Reshaping a minibinder against an N-acetyltransferase

The target is an N-acetyltransferase, possibly one domain of it: MEDFPRWAEAMAHESARFIGGPMAPEASWRGFMTVAGAWALTGVSMFSMIDKATGLWMGRIGPWRPEGWPGNEVGYGVHPEARGKGLAYEAAVAAMDYAFDVLDWPDVIHCIDPANVASQALASRLGSSLIGPTKLPPPYDHVSPDKWGQSREHWRAARRS

The starting binder has 63 residues: MITARLKTERDPDGREHDVLFVEIDDPDLNVRLVPVGGPVPLSPEALETARRAIERLERRQRQ

Co-folded model of the target and the binder:
């Protein structure tokens, strides 16, 4: 629960425009509870990113595969204060490693708005490639993101170099 | 380093439940990752998934 104030702050910021925001804290509460509840009910959900220098919550990142999702996602939503600090890349590498090696996922995807250049750049930096358009289940069936991704074998080969 | 463990806890009613603790933290990283919402009691399906994840993690760390 300590995460929620910063989660709500991030989701109210204009930078959240590609992940369902900006939205009021009352609306963002549902998404927070869904992510937290997925841990209890399935054992698989996202991580909070904590900046070790400040102790501050800086975003969420990690596995996400709710009912009807177009694949095994490693998703990410970064607090505006984390921009330019390199924290998102570090956290994404850790999350990819967890998904592939601890969850034993054969493939990972990222659902990214075509206008979200920063998230596309992160996906490319992780070694993921554009697969093509995809659809999300309700209540997100009005958006048209692109699916990016890579295989476990591709990830492991790149990390061994 | 990824650490994951299950801990049996007792609520005020005396009922026992398993709680998953996961953390991703290395000395060379500037972030640490912990579950959104913190540790919570696991459903039977979540417990099975957590046990498999811990088993895979233990095997990986011995290689």
């Amino acid at each position: 629960m300590e995460d929620f104030p910063r989660w709500a702050e991030a989701m109210a910021h204009e930078s959240a425009r590609f992940i369902g925001g900006p939205m009021a804290p009352e609306a963002s509460w549902r998404g927070f509870m869904t992510v937290a509840g997925a841990w209890a009910l399935t054992g698989v959900s996202m991580f909070s990113m904590i900046d070790k220098a400040t102790g501050l919550w800086m975003g969420r990142i990690g596995p996400w595969r709710p009912e009807g999702w177009p694949g095994n996602e490693v998703g990410y939503g970064v607090h505006p204060e984390a921009r330019g600090k390199g924290l998102a890349y570090e956290a994404a590498v850790a999350a990819m490693d967890y998904a592939f090696d601890v969850l034993d996922w054969p493939d990972v995807i990222h659902c990214i708005d075509p206008a979200n250049v920063a998230s596309q750049a992160l996906a490319s930096r992780l070694g993921s490639s554009l697969i093509g358009p995809t659809k999300l289940p309700p209540p997100y069936d009005h958006v048209s993101p692109d699916k990016w991704g890579q295989s476990r074998e591709h990830w492991r080969a790149a990390r061994r170099s | 380093m990824i650490t994951a463990r299950l801990k049996t806890e007792r609520d005020p009613d005396g009922r026992e439940h398993d709680v998953l603790f996961v953390e991703i933290d290395d000395p060379d990283l500037n972030v640490r990752l912990v579950p959104v919402g913190g540790p919570v009691p696991l459903s039977p399906e979540a417990l099975e998934t957590a046990r498999r994840a811990i088993e895979r993690l233990e095997r990986r760390q011995r290689q």

The site centers on a target strand, Phe47 to Asp51, which pairs with the binder's third strand. On one side, a target helix presents Trp39, Ala40, Leu41 and Thr42. Another runs from Leu87 to Leu103, offering Tyr98 and several acidic side chains. All structures and effects on binding here are computed predictions, not measurements. Each step mutates the parent sequence, the best binder so far, and is compared with it.

Binder Leu42 lies in a loop, grazing target Trp39 and Ala40. What does Leu42Gln do to binding? It is predicted to weaken it greatly. Glutamine brushes the same residues and target Gly43, while binder Ser43 loses a side-chain hydrogen bond to target Ala40. A polar amide may suit this nonpolar spot poorly, though such light contacts hardly explain so large a drop.

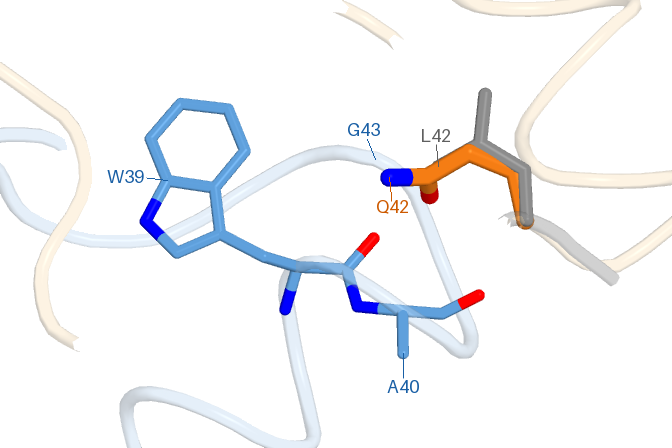
Leu42Gln near target Trp39, Ala40 and Gly43, with the old side chain gray, the new one orange and target residues blue. In every panel, a dashed line is a polar contact in that particular model; the text counts only contacts that most of the models share.

Ile24, on the binder's second strand, rests against target Phe47, Ala94 and Tyr98. Would an Ile24Met variant lose grip? Yes, its predicted grip loosens. Methionine reaches the same partners, so the contacts leave the loss unexplained. Perhaps the stiffer, branched isoleucine supports the strand better.

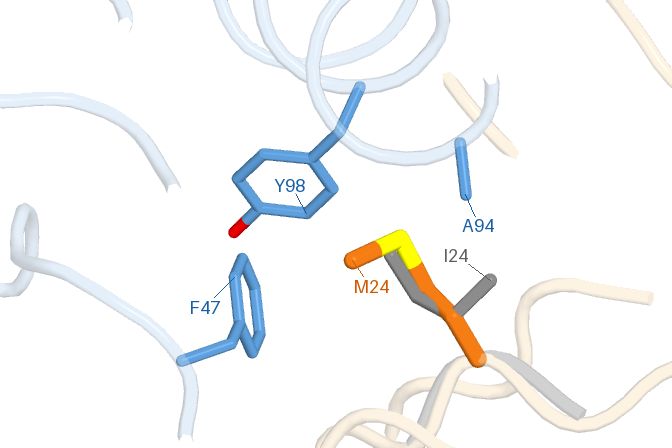
Ile24Met with target Phe47, Ala94 and Tyr98.

Ile2, on the binder's first strand, leans on target Tyr98. Would Ile2Phe beat the parent sequence? Probably not; it is predicted to fall far short. The ring keeps Tyr98 and reaches target Asp97 and Val102. Wider contact need not mean better fit, and an aromatic group may be too bulky here.

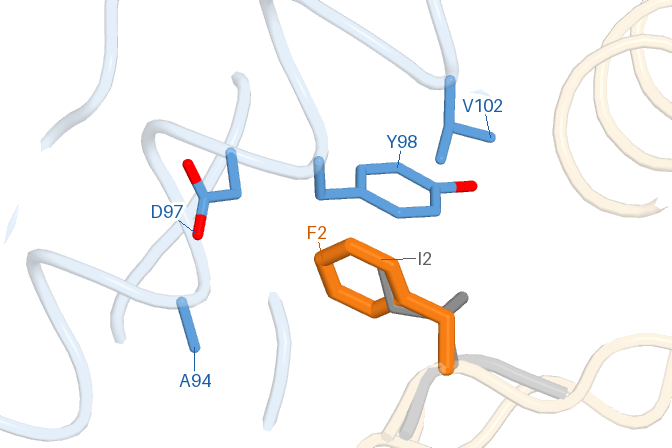
Ile2Phe with target Ala94, Asp97, Tyr98 and Val102.

Binder Asp25 forms a salt bridge with target Lys52, while binder Arg32 lies against target Ile50 and Lys52. How does Asp25Met/Arg32Ser compare with the parent sequence? Its predicted affinity is far lower. Methionine finds no stable partner, and serine keeps only the backbone hydrogen bond to Ile50. Losing either the charge pair or the packing could be costly, and this step cannot separate them.

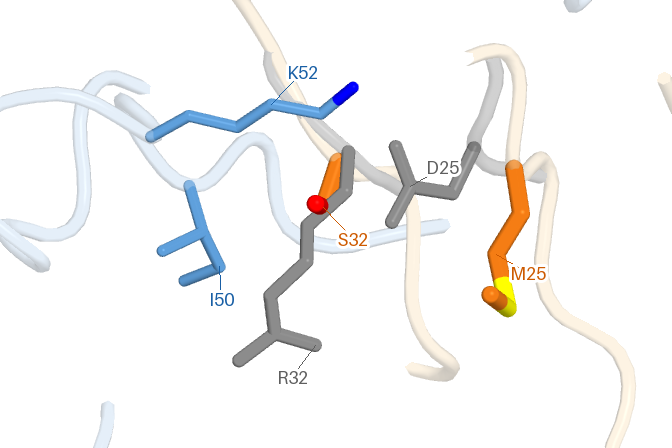
Asp25Met/Arg32Ser with target Ile50 and Lys52.

Pro35, on the binder's third strand, sits against target Trp39. Is Pro35Arg expected to enhance or reduce affinity? It is expected to reduce it. Arginine still touches Trp39, but proline's compact, rigid ring may fit this spot better than a long, flexible chain.

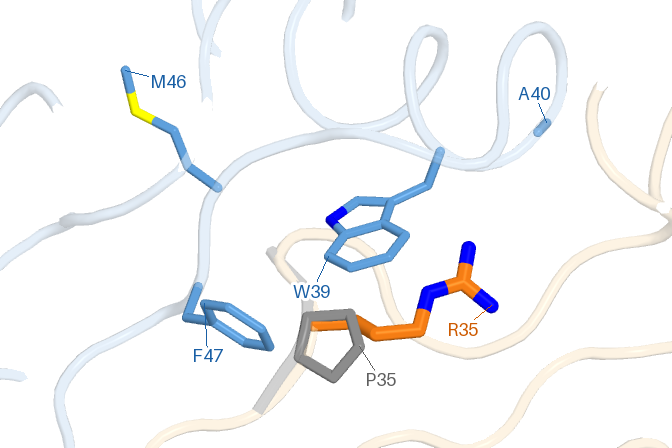
Pro35Arg with target Trp39, Ala40, Met46 and Phe47.

Arg60, on the binder's helix, makes salt bridges with target Asp97 and Asp101. Does Arg60Phe sacrifice binding strength? No, predicted strength is preserved. Phenylalanine gives up the charge pairs but still lies against Asp101. Such bridges may be worth little when water competes for them.

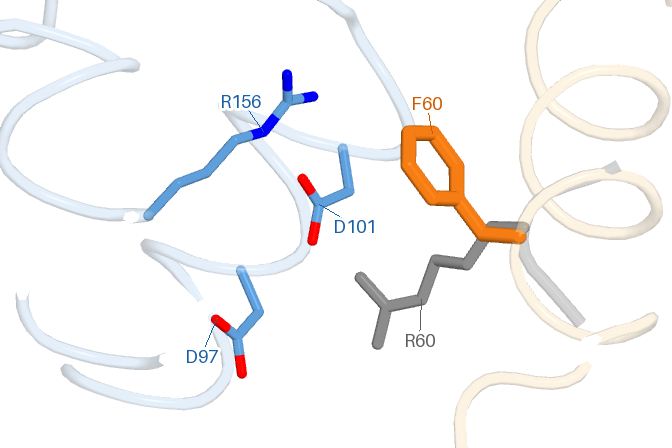
Arg60Phe with target Asp97, Asp101 and Arg156.

Binder Ile2 and Pro35 touch target Tyr98 and Trp39, respectively. What does Ile2Trp/Pro35Trp do to binding? It is predicted to weaken it severely. The complex cannot be modelled reliably, so the new contacts are unknown. Excess bulk would fit the earlier results at both positions, but neither tryptophan can be singled out.

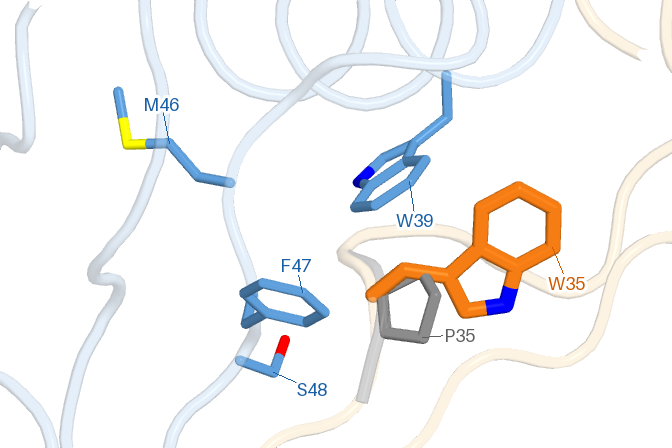
Pro35Trp with target Trp39, Met46, Phe47 and Ser48.

Arg56, on the binder's helix, hydrogen-bonds to the backbone of target Val102 and forms a salt bridge with target Asp104. Would an Arg56Met variant lose grip? No, its predicted grip stays about the same. Methionine lies along Val102 and Asp104, and binder Arg52 takes over the salt bridge. Together these probably make up for the lost arginine.

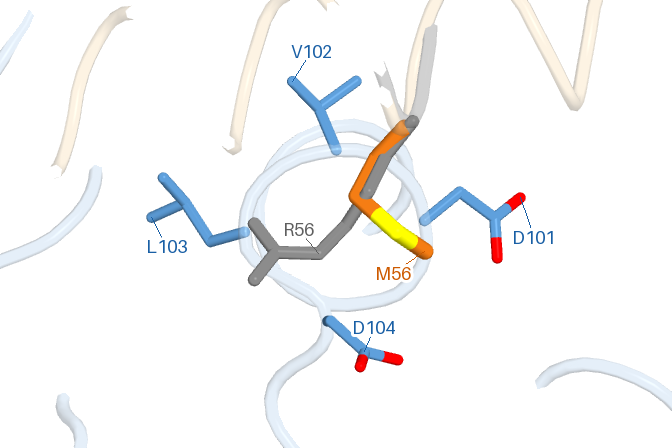
Arg56Met with target Asp101, Val102, Leu103 and Asp104.

Ala46, early in the binder's helix, nestles against target Leu41 and Thr42. Would Ala46Leu beat the parent sequence? Probably not; its predicted binding is much weaker. Leucine only skims target Gly43, and binder Leu20, Val22 and Val40 lose their contacts with target Trp39, Phe47 and Ala40, respectively. The larger side chain seems to pry the binder out of position.

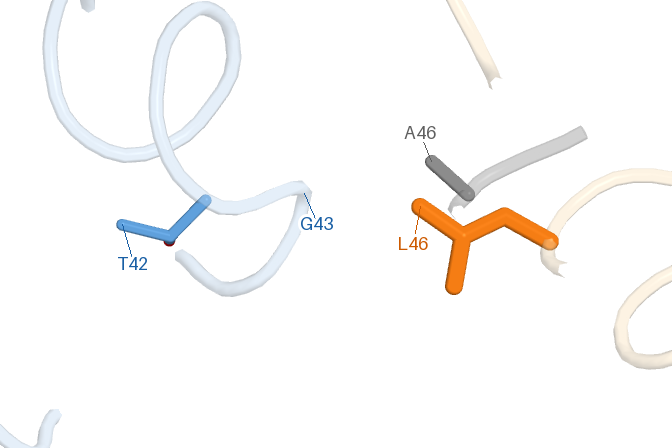
Ala46Leu with target Thr42 and Gly43, the old binder laid onto the new pose.

Binder Val34 pairs with target Ser48 through the backbone. How does Val34Asn compare with the parent sequence? It closely matches it in predicted affinity. Asparagine keeps the same hydrogen bonding, which needs no particular side chain and probably explains the tolerance.

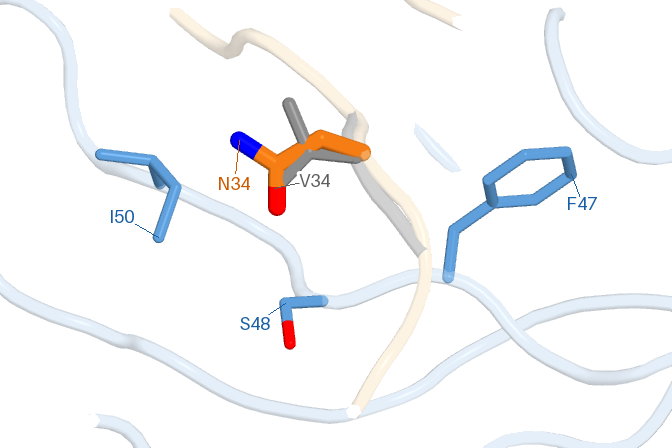
Val34Asn with target Phe47, Ser48 and Ile50.

Glu45, on the binder's helix, makes only glancing contact with target Leu41. Is Glu45Phe expected to enhance or reduce affinity? Neither, according to the prediction. The ring settles against target Thr42, but this seemingly peripheral contact may bury too little surface to matter.

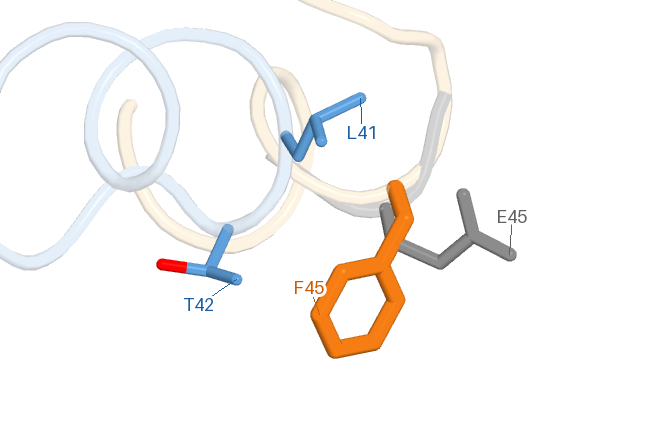
Glu45Phe with target Leu41 and Thr42.

Binder Arg56 still engages target Val102 and Asp104 in the parent sequence. Does Arg56Thr sacrifice binding strength? Yes, predicted strength falls. Threonine touches Val102 but not Asp104, and no replacement salt bridge appears. Since methionine is tolerated, reach may matter more here than charge. Threonine's branching also tends to suit helices poorly.

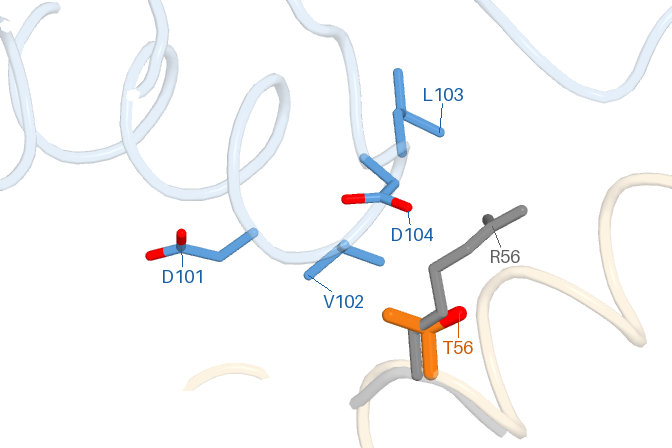
Arg56Thr with target Asp101, Val102, Leu103 and Asp104.

Binder Ile24 meets target Phe47, Ala94 and Tyr98, while binder Val36 sits among target Trp7, Phe32, Val35, Met46, Phe47 and Ser48. What does Ile24Pro/Val36Leu do to binding? It is predicted to weaken it sharply. Proline retains only Ala94. Leucine keeps the backbone bond to Met46 but packs against just Trp7, Phe32 and Val35. Binder Asp25 and Asp26 also let go of target Lys52. Proline may distort the strand and leucine may misfit the pocket, but their effects cannot be told apart.

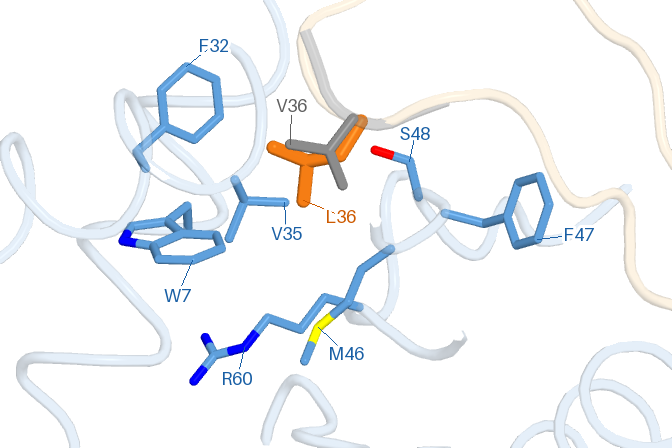
Val36Leu with target Trp7, Phe32, Val35, Met46, Phe47, Ser48 and Arg60.

Binder Asn30 hydrogen-bonds to target Lys52 and Glu90, and binder Leu33 fills a hollow lined by target Phe47, Met49, Ile61 and Ala91. Would an Asn30His/Leu33Phe variant lose grip? No, its predicted grip is about unchanged. Histidine keeps the hydrogen bonds and adds target Leu87, while phenylalanine keeps the hollow and adds target Ala94. Both appear to preserve the old roles, although opposing effects could cancel.

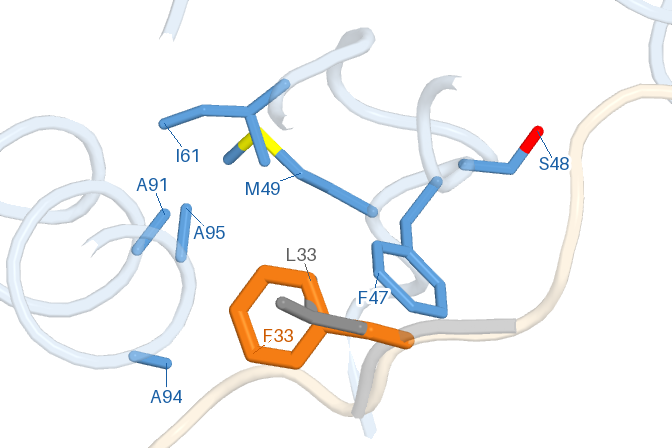
Leu33Phe with target Phe47, Ser48, Met49, Ile61, Ala91, Ala94 and Ala95.

Binder Ser43, in the loop before the helix, touches target Leu41 and hydrogen-bonds through its hydroxyl to the backbone of target Ala40 and Leu41. Would Ser43Leu beat the parent sequence? Most likely, yes, as predicted binding improves. Leucine loses the hydroxyl's bonds but keeps a backbone bond to Ala40 and lies against Leu41. Nonpolar contact between the leucines probably outweighs the loss. Ser43Leu is carried forward into the parent sequence.

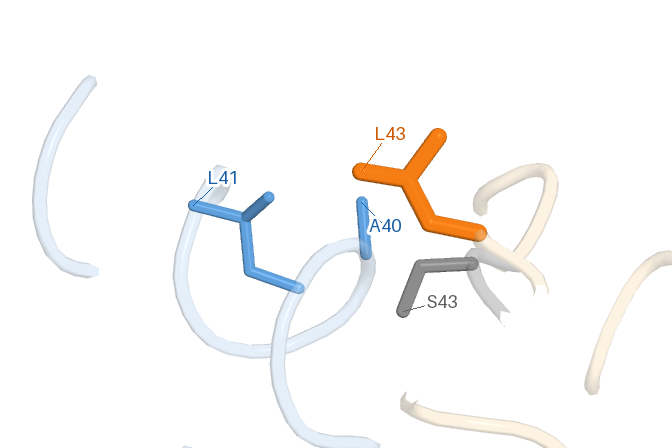
Ser43Leu with target Ala40 and Leu41.

In this new parent, binder Asp26 bonds through its backbone to target Lys52, and binder Leu42 rests on target Ala40. How does Asp26Tyr/Leu42Phe compare with the parent sequence? It falls far short in predicted affinity. Tyrosine keeps the Lys52 bond, touches target Ala94 and hydrogen-bonds to target Asp97, while phenylalanine shifts to target Trp39 and Gly43. Binder Leu33 loses target Ala91, and binder Arg60 loses its bridge to Asp97. Either ring might disturb the fit despite the added contacts.

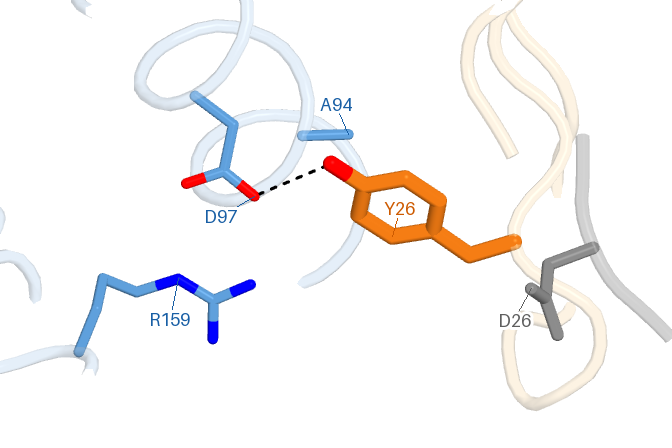
Asp26Tyr with target Ala94, Asp97 and Arg159.

Ala4, on the binder's first strand, has no lasting target contact, while binder Leu29 touches target Glu90 and bonds through its backbone to target Lys52. Is Ala4Met/Leu29Arg expected to enhance or reduce affinity? It is expected to enhance it. Methionine reaches target Tyr98, and arginine keeps the old contacts and adds target Val93. Extra packing may help, as may a positive charge beside Glu90, although no salt bridge appears there. Neither mutation can be credited alone, and both are carried forward.

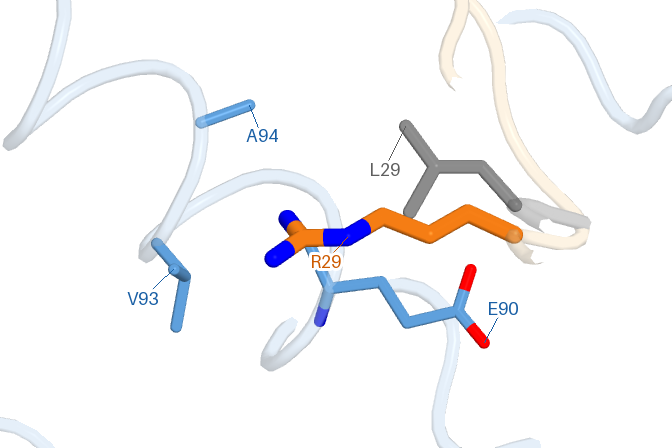
Leu29Arg with target Glu90, Val93 and Ala94.

The best design is Ala4Met/Leu29Arg/Ser43Leu, which has a confidently modelled interface and is predicted to bind better than the starting binder: MITMRLKTERDPDGREHDVLFVEIDDPDRNVRLVPVGGPVPLLPEALETARRAIERLERRQRQ

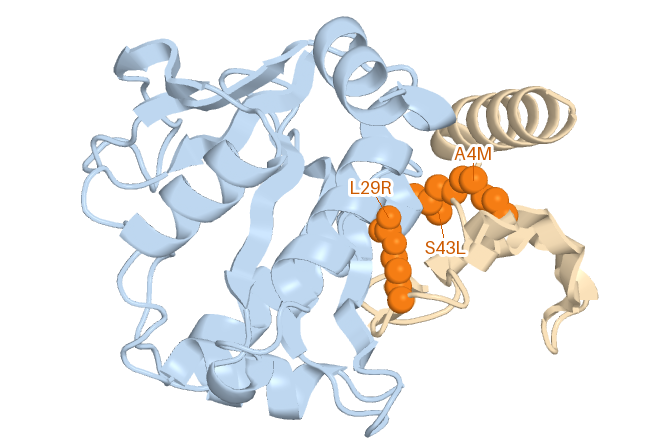
The whole final complex, with the target pale blue, the binder pale orange and side chains that differ from the start as orange spheres.

For this target, the predictions favor backbone pairing from binder positions 30, 32, 34 and 36 to target Lys52, Ile50, Ser48 and Met46, surrounded by well-fitted nonpolar side chains. These include binder Leu33 and Val36 in their pockets, Ile2 and Ile24 against target Tyr98, and Leu20, Val22 and Pro35 around target Trp39 and Phe47. Near target Ala40 to Thr42, they favor leucine at binder positions 42 and 43 and a small residue at 46. Binder Met4 and Arg29 are favored as a pair, Asp25 and Arg32 are best kept together beside target Lys52, and position 56 seems to need a long side chain.

Binder positions 34, 45 and 60 tolerate the changes tried. The predictions argue against aromatic bulk at 2, extra size at 46, glutamine at 42, threonine at 56, and replacing Ile24 or Pro35. Neither an added contact nor a lost salt bridge is by itself a reliable guide to predicted binding.